# Fitting a nanobody to a DUF1653 protein

How does a binder grip a surface that mixes tyrosine rings, opposite charges, prolines and bare glycine backbone? Nonpolar groups need a close fit, while polar groups need partners that repay the loss of water. Such a surface is found on our target, a DUF1653 domain-containing protein from Magnetococcus.

Target sequence: MPPTTVKTGRYRHYKGGTYRVLGMVRHSEDERWMVHYLCEYDNNSAWVRPLHNWLSEPAPGILRFAPLDETMEN

Starting nanobody: QVQLQESGGGLVQAGGSLRLSCAASGSVSSDAPMGWYRQAPGKQREFVAISVIGRTGYAGSVKGRFTISRDNAKNTVYLQMNSLEPEDTAVYYCNVGWLRYDYWGQGTQVTVSA

The predicted pose of the binder on its target:
């Protein structure tokens, strides 16, 4: 079942810059869940990374990806 | 790009203290995290401490003994290392991260004798 712990929307990486999560996809070879996102400062290039990495903390108490203020769609 | 210069390493007896400095040259955003990593012989490089805007983080093995501080006006990060133990012996590397990039210094040797 796809995880719901990562919402779509915009995030700030701890090294700066903003990213937009589009959803979750599965890696076909090992079936692990990947976060599918756009790199906004790189002309919206598309990337994936493992869910555990997205949720990880480079140091205790510091999020790798922090949600930006939630955008309420009209 | 960014160049990093570490200083302050040396030989110290167990229980002693050292203060490492790392000055960044070039344009570095005040928002860019700066931190310290270390590598002992035969081991992988490991996280020690990081300074991000409004937050600091420490590896469990150094928490309470090491303190990271930052002078944004000088683009300089410091690591105050107290109560040093022989297990702290390593080459200490400064790191600055920005966007998808990481910059590393050449390292400074810290040797703690029993």
């Amino acid at each position: 079942m796809p995880p719901t712990t990562v919402k779509t929307g915009r995030y700030r990486h701890y090294k700066g810059g903003t990213y937009r999560v589009l959803g979750m996809v599965r890696h076909s070879e090992d079936e692990r869940w990947m976060v599918h996102y756009l790199c906004e400062y790189d002309n919206n290039s598309a990337w994936v990374r493992p869910l555990h990495n997205w949720l990880s903390e480079p140091a205790p108490g510091i999020l790798r990806f922090a949600p930006l203020d939630e955008t309420m769609e009209n | 790009q960014v160049q990093l210069q570490e200083s302050g390493g040396g030989l110290v007896q167990a229980g002693g203290s050292l203060r490492l400095s790392c000055a960044a040259s070039g344009s570095v955003s005040s928002d860019a995290p700066m931190g310290w990593y270390r590598q002992a012989p035969g081991k992988q490089r490991e996280f020690v401490a990081i300074s991000v805007i409004g937050r600091t983080g420490y590896a469990g093995s150094v928490k309470g003994r090491f303190t990271i501080s930052r002078d944004n006006a000088k683009n300089t990060v410091y690591l105050q290392m107290n109560s040093l133990e022989p297990e702290d012996t390593a080459v200490y590397y400064c790191n600055v991260g920005w966007l998808r990039y990481d910059y590393w210094g050449q390292g400074t040797q810290v040797t703690v004798s029993a």

Nothing here is measured in a laboratory: every structure and every effect comes from a prediction. Numbering is sequential along each chain, rather than by an antibody scheme. Each design makes replacements in the running best nanobody and is compared with it.

## Design 1: Ile50Leu

Ile50 lies in CDR2, the second binding loop. The starting nanobody cannot be placed reliably on the target, so its contacts are unknown. With leucine, the modelled interaction gets stronger, and this becomes the running best. Leu50 nestles against target Tyr14, Pro58 and Ala59. Moving the branch one carbon away from the backbone probably suits this nonpolar patch.

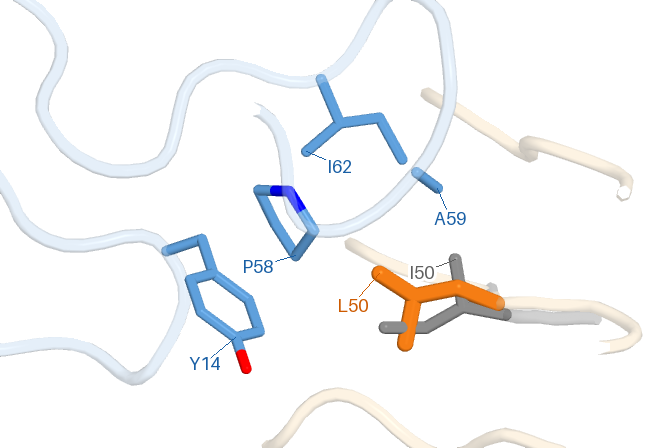
Ile50Leu near target Tyr14, Pro58, Ala59 and Ile62, with the old side chain gray, the new one orange and target residues blue. In every panel, a dashed line is a polar contact in that particular model; the description keeps to bonds found in a majority of the models.

## Design 2: Leu50Arg

Arginine replaces the leucine resting on target Tyr14, Pro58 and Ala59. Predicted binding is sharply reduced, and Leu50 stays. No dependable pose emerges, plausibly because the patch offers nothing to compensate a buried charge.

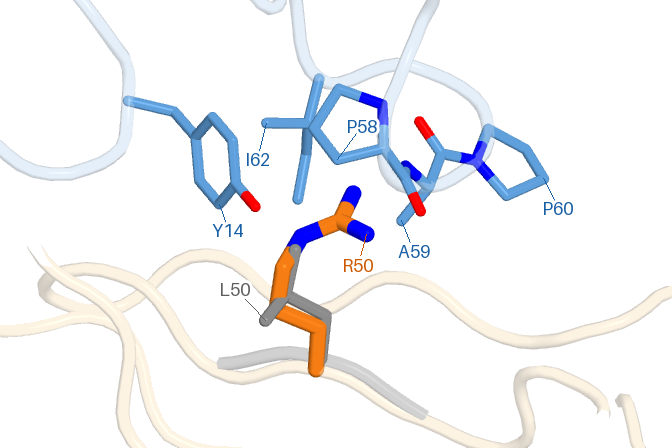
Leu50Arg overlaid on the earlier pose, near target Tyr14, Pro58, Ala59, Pro60 and Ile62.

## Design 3: Arg55Gln and Arg100Pro

In CDR2, Arg55 hydrogen-bonds to the backbone of target Gly61 and leans on Ile62. In CDR3, Arg100 lies against target Tyr41 and forms a salt bridge with Asp42. The pair of replacements is strongly disfavored by the calculation and is dropped. The placement becomes uncertain; losing either arginine's polar contact could be responsible.

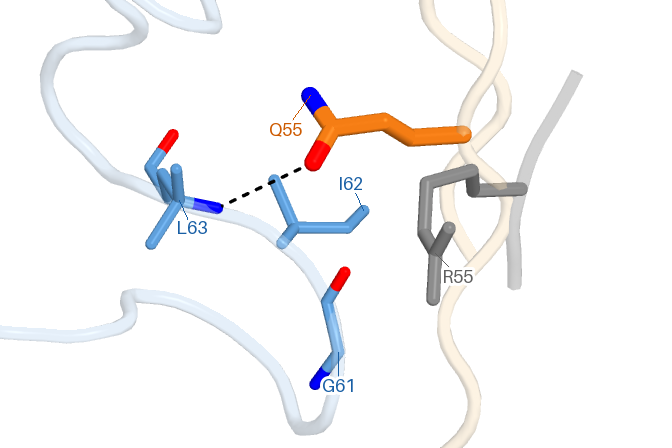
Arg55Gln beside target Gly61, Ile62 and Leu63.

## Design 4: Tyr101Arg

Tyr101 in CDR3 makes a hydrogen bond, involving backbone, with target Lys15. With arginine, predicted binding is essentially unchanged, so the running best stands. Arg101 finds no consistent partner. Binder Phe47 also leaves target Pro60, and binder Leu99 loses a hydrogen bond to Lys15, suggesting that these particular contacts contribute little here.

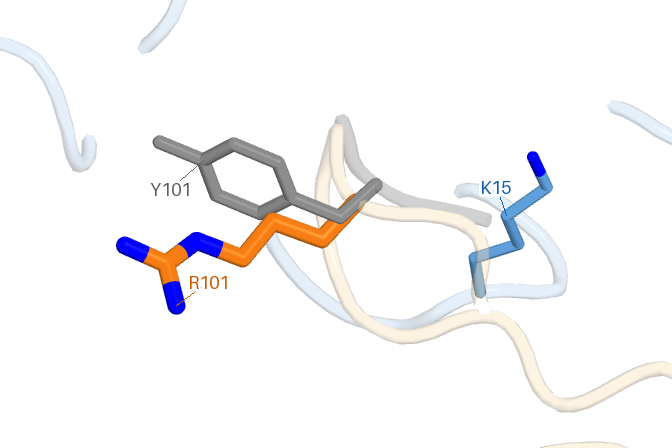
Tyr101Arg near target Lys15.

## Design 5: Gly57Asp and Asp102Leu

Gly57 in CDR2 only grazes target Ala59, Pro60 and Ile62, while Asp102 in CDR3 forms a salt bridge with target Lys15. The modelled interaction gets much weaker, and neither replacement is kept. The nanobody no longer has a clear placement. Putting a charge beside nonpolar residues or removing the lysine's partner could each explain this.

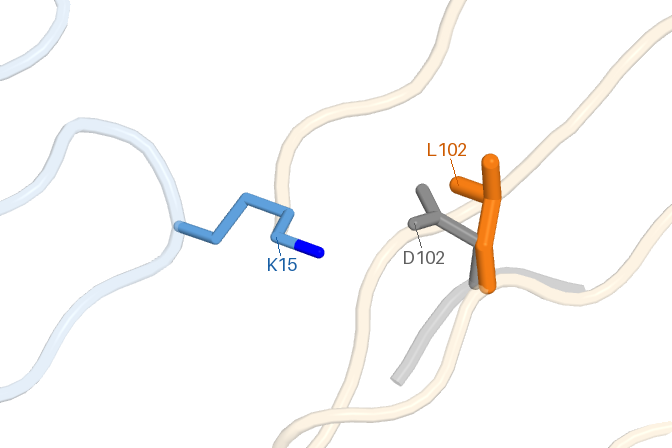
Asp102Leu overlaid on the earlier pose, near target Lys15.

## Design 6: Leu50Phe

An aromatic ring takes over from Leu50 at target Tyr14, Pro58 and Ala59. The calculation heavily disfavors it, so leucine remains. The pose is unresolved, but a larger, rigid ring may simply not fit, despite being nonpolar.

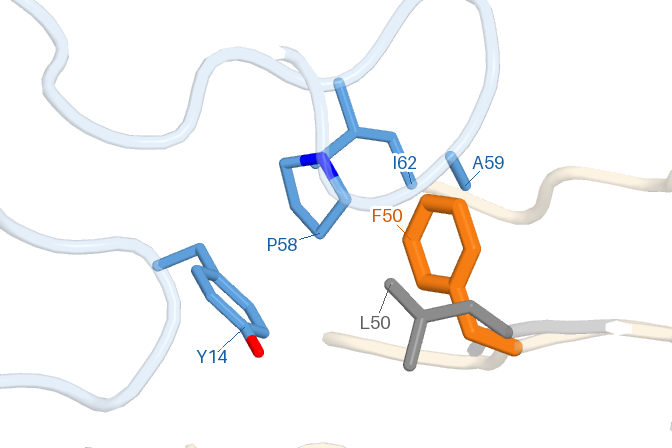
Leu50Phe overlaid on the earlier pose, near target Tyr14, Pro58, Ala59 and Ile62.

## Design 7: Leu50Val

Valine shortens the side chain that meets target Tyr14, Pro58 and Ala59. Predicted binding is greatly reduced, with no reliable pose, and the running best keeps Leu50. Like the original isoleucine, valine branches right next to the backbone and probably cannot fill the space as leucine does.

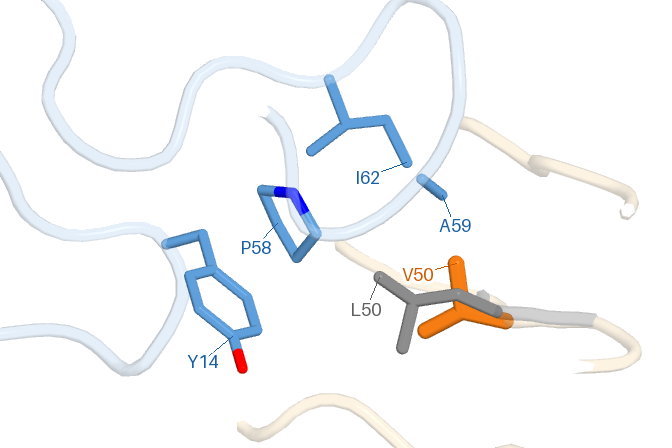
Leu50Val overlaid on the earlier pose, near target Tyr14, Pro58, Ala59 and Ile62.

## Design 8: Val28Ile and Leu99Gly

Val28 in CDR1 has no lasting contact with the target. Leu99 in CDR3 hydrogen-bonds to target Lys15, backbone to backbone, and rests against Gly16 and Tyr41. Together the replacements make the modelled interaction far weaker and are discarded. The complex is left poorly defined. Glycine is the likelier cause, since it removes packing and loosens the loop, but it is not tested alone.

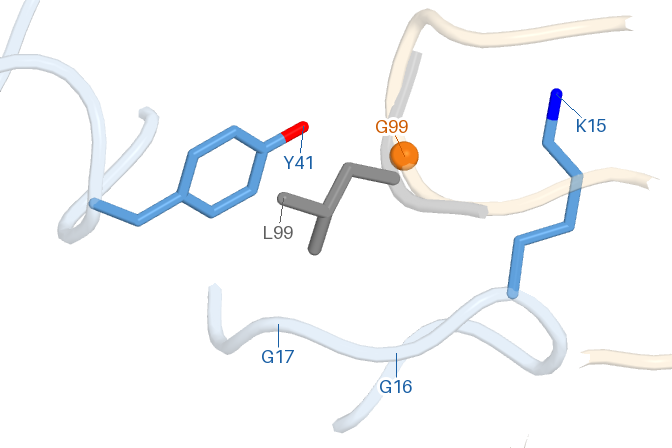
Leu99Gly overlaid on the earlier pose, near target Lys15, Gly16, Gly17 and Tyr41.

## Design 9: Pro33Ser and Tyr101Arg

Pro33 in CDR1 sits against target Tyr14 and Lys15, and Tyr101 has its hydrogen bond to Lys15. Predicted binding is greatly improved, and both replacements enter the running best. Ser33 keeps proline's neighbors, while Arg101 only brushes Lys15. Binder Val52 gains contact with target Tyr14, although Arg55 loses contact with target Ile62, and Trp98 and Leu99 each give up an interaction with Lys15.

Tyr101Arg alone was neutral, which points to Ser33 or the combination. Releasing proline's backbone constraint may help the loops settle, but the contacts do not explain so large a gain.

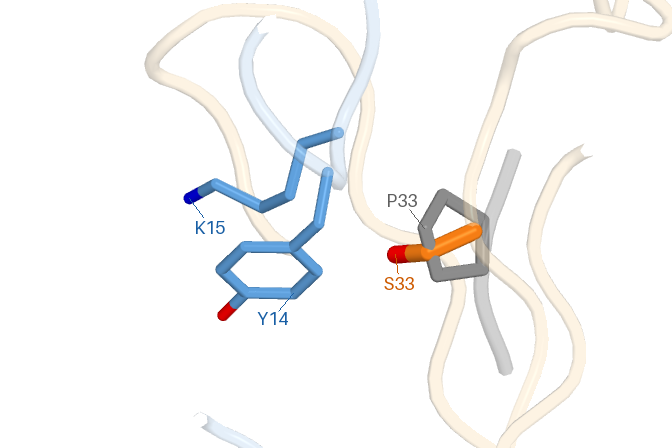
Pro33Ser beside target Tyr14 and Lys15.

## Design 10: Leu99Tyr and Arg101Tyr

Leu99 bonds to the backbone of target Lys15 and touches Gly16 and Tyr41; Arg101 skims Lys15. With tyrosine at both positions, the modelled interaction gets weaker, and neither is retained. Tyr99 keeps leucine's contacts, adds hydrogen bonding to Lys15 and reaches target Gly17, while Tyr101 stays peripheral. At target Gly16, binder Asp31 gains packing and a backbone bond as Trp98 loses contact. These changes offer no clear explanation: added contacts need not mean a better fit.

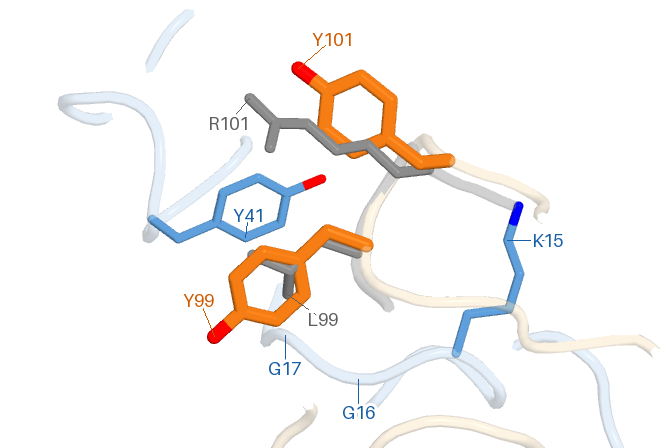
Leu99Tyr and Arg101Tyr near target Lys15, Gly16, Gly17 and Tyr41.

## Design 11: Ser33Gln and Gly97Ile

Ser33 lies against target Tyr14 and Lys15, and Gly97 in CDR3 lightly touches Lys15. This design is strongly disfavored by the calculation and is set aside. It has no trustworthy pose. Both replacements add bulk near the same lysine, so crowding by either is plausible.

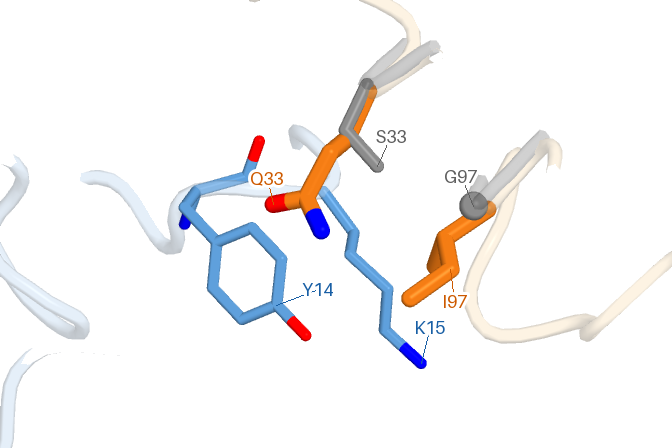
Ser33Gln and Gly97Ile overlaid on the earlier pose, near target Tyr14 and Lys15.

## Design 12: Asp31Tyr

Asp31 in CDR1 makes only glancing contact with target Tyr14, Lys15 and Gly16. Tyrosine improves predicted binding and joins the running best. Tyr31 lies against target Arg12 and forms a backbone-to-backbone hydrogen bond with Gly16. Aromatic rings pair well with arginine's flat, charged group, which may account for the gain. Elsewhere, binder Arg100 adds a hydrogen bond to target Tyr41, while Ser33 and Leu99 lose packing with target Lys15 and Gly16, respectively.

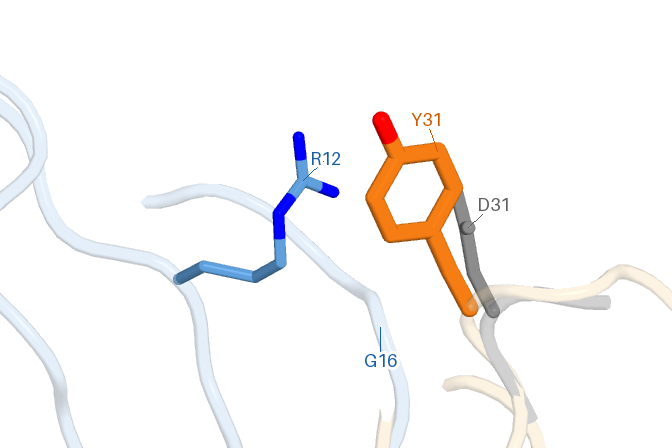
Asp31Tyr beside target Arg12 and Gly16.

## Design 13: Leu50Trp

Leu50, now touching target Ile62 as well as Tyr14, Pro58 and Ala59, becomes tryptophan. The modelled interaction gets much weaker, so leucine is carried forward. Trp50 still meets Tyr14, Pro58 and Ala59 but not Ile62. As with phenylalanine, the ring is probably too bulky to seat well.

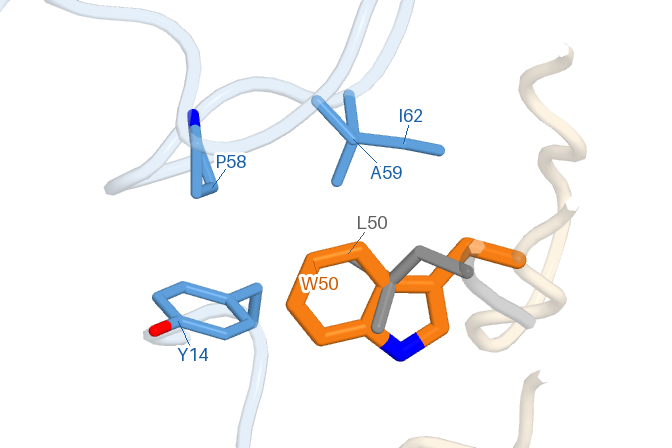
Leu50Trp near target Tyr14, Pro58, Ala59 and Ile62.

## Design 14: Arg55Lys and Leu99Asp

Arg55 bonds to the backbone of target Gly61 and touches Ile62; Leu99 bonds to the backbone of target Lys15 and touches Tyr41. Predicted binding is markedly reduced, and the running best stands. Both new residues preserve those contacts, and binder Ser33 regains target Lys15. However, binder Tyr31 and Trp98 lose their interactions with target Gly16, and Arg100 loses its hydrogen bond to Tyr41. Aspartate may be costly to bury against a ring, though the lysine could also contribute.

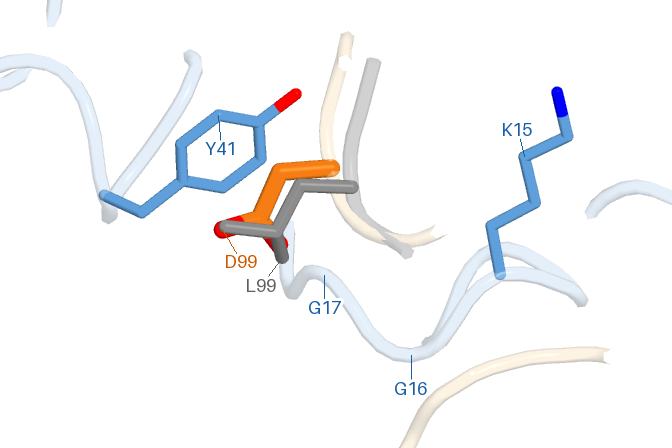
Leu99Asp near target Lys15, Gly16, Gly17 and Tyr41.

## Design 15: Tyr58Ile

Tyr58 in CDR2 just reaches target Pro60. Isoleucine leaves predicted binding about the same and is not adopted. Its contact with Pro60 is equally faint, suggesting that this position lies at the margin of the interface.

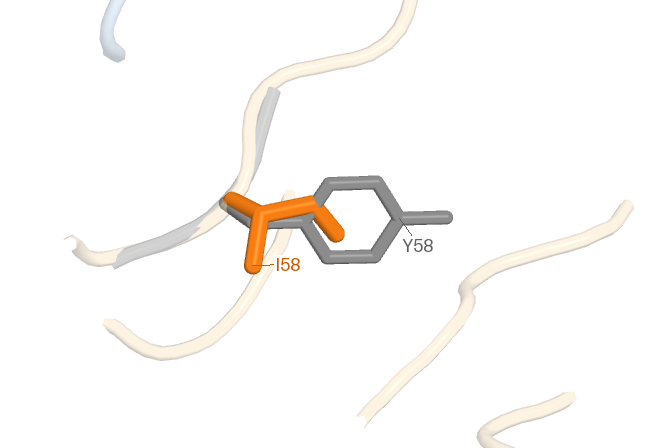
Close-up of Tyr58Ile, with no target residue near enough to draw.

## Design 16: Leu99Ile

Leu99, with its backbone bond to target Lys15 and packing against Tyr41, is exchanged for its isomer. The modelled interaction gets weaker, and Leu99 stays. Ile99 makes the same contacts, so any cause is subtle, perhaps a poorer fit from branching nearer the backbone.

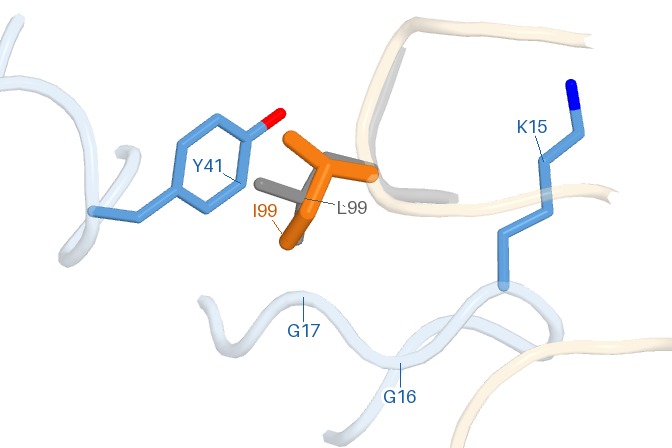
Leu99Ile near target Lys15, Gly16, Gly17 and Tyr41.

## Design 17: Arg100Pro

Arg100 lies against target Tyr41 and Asp42, hydrogen-bonding to the first and forming a salt bridge with the second. Proline is strongly disfavored by the calculation, and arginine is retained. Pro100 keeps only the packing with Tyr41. Binder Leu99 picks up target His13, Lys15 and Tyr19, while Trp98 leaves target Gly16. Lost polar bonds and a reshaped loop probably both matter, and this replacement may be enough to explain design 3.

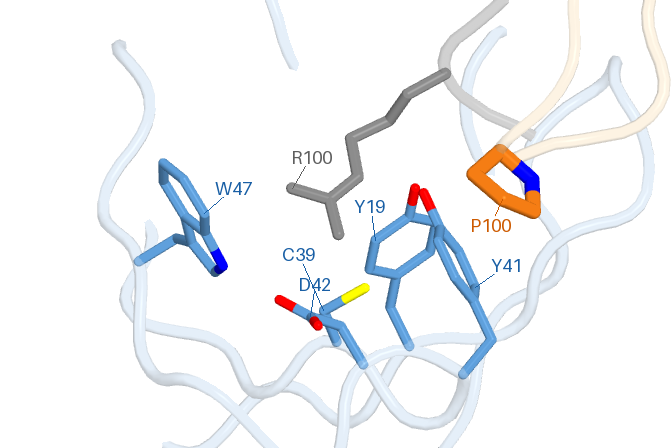
Arg100Pro near target Tyr19, Cys39, Tyr41, Asp42 and Trp47.

## Design 18: Trp98Leu

Trp98 in CDR3 rests on target Gly16. With leucine, predicted binding is reduced, so tryptophan remains. Leu98 loses that contact and merely skims target Lys15. A broad ring probably covers glycine's exposed backbone better than a smaller, branched chain does.

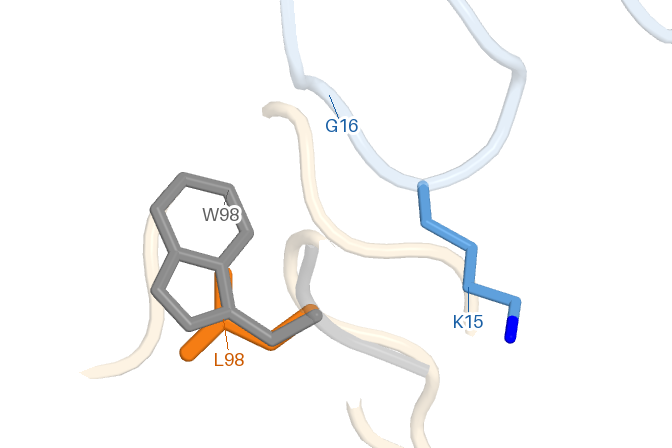
Trp98Leu beside target Lys15 and Gly16.

## What this target wants from a binder

The best overall is design 12, carrying Asp31Tyr, Pro33Ser, Ile50Leu and Tyr101Arg. Its modelled interaction is far stronger than the starting nanobody's, and its interface is predicted with confidence.

Final nanobody: QVQLQESGGGLVQAGGSLRLSCAASGSVSSYASMGWYRQAPGKQREFVALSVIGRTGYAGSVKGRFTISRDNAKNTVYLQMNSLEPEDTAVYYCNVGWLRRDYWGQGTQVTVSA

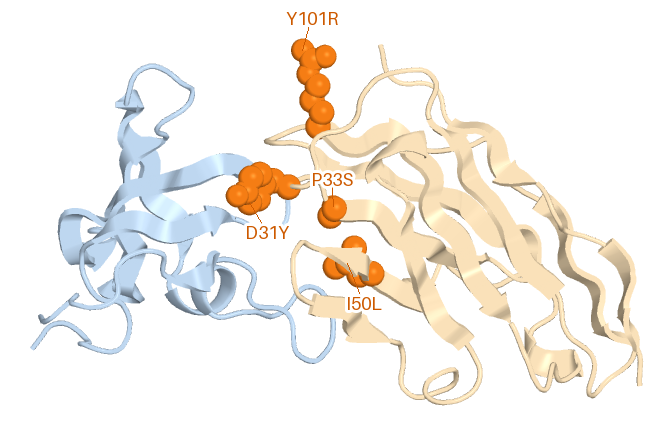
The final complex, with the target pale blue, the binder pale orange and side chains that differ from the start as orange spheres.

On the nonpolar patch formed by target Tyr14, Pro58, Ala59, Pro60 and Ile62, the predictions favor leucine at binder position 50, flanked by Phe47 and Val52. They favor aromatic rings at binder positions 31 and 98, against target Arg12 and Gly16, and leucine at 99, beside target Tyr41 with its backbone bonded to Lys15. Arginine is preferred at 100, where it engages target Tyr41 and Asp42.

Other preferences are less certain because they rest on paired replacements: a small serine at binder position 33 against target Tyr14, Arg55 bonding to target Gly61, Asp102 pairing with target Lys15, and glycines at 57 and 97. Binder positions 58 and 101 appear more tolerant.

The predictions argue against charge, aromatic bulk or branching next to the backbone at position 50, against isoleucine at 99, against leucine in place of the ring at 98, and against proline at 100.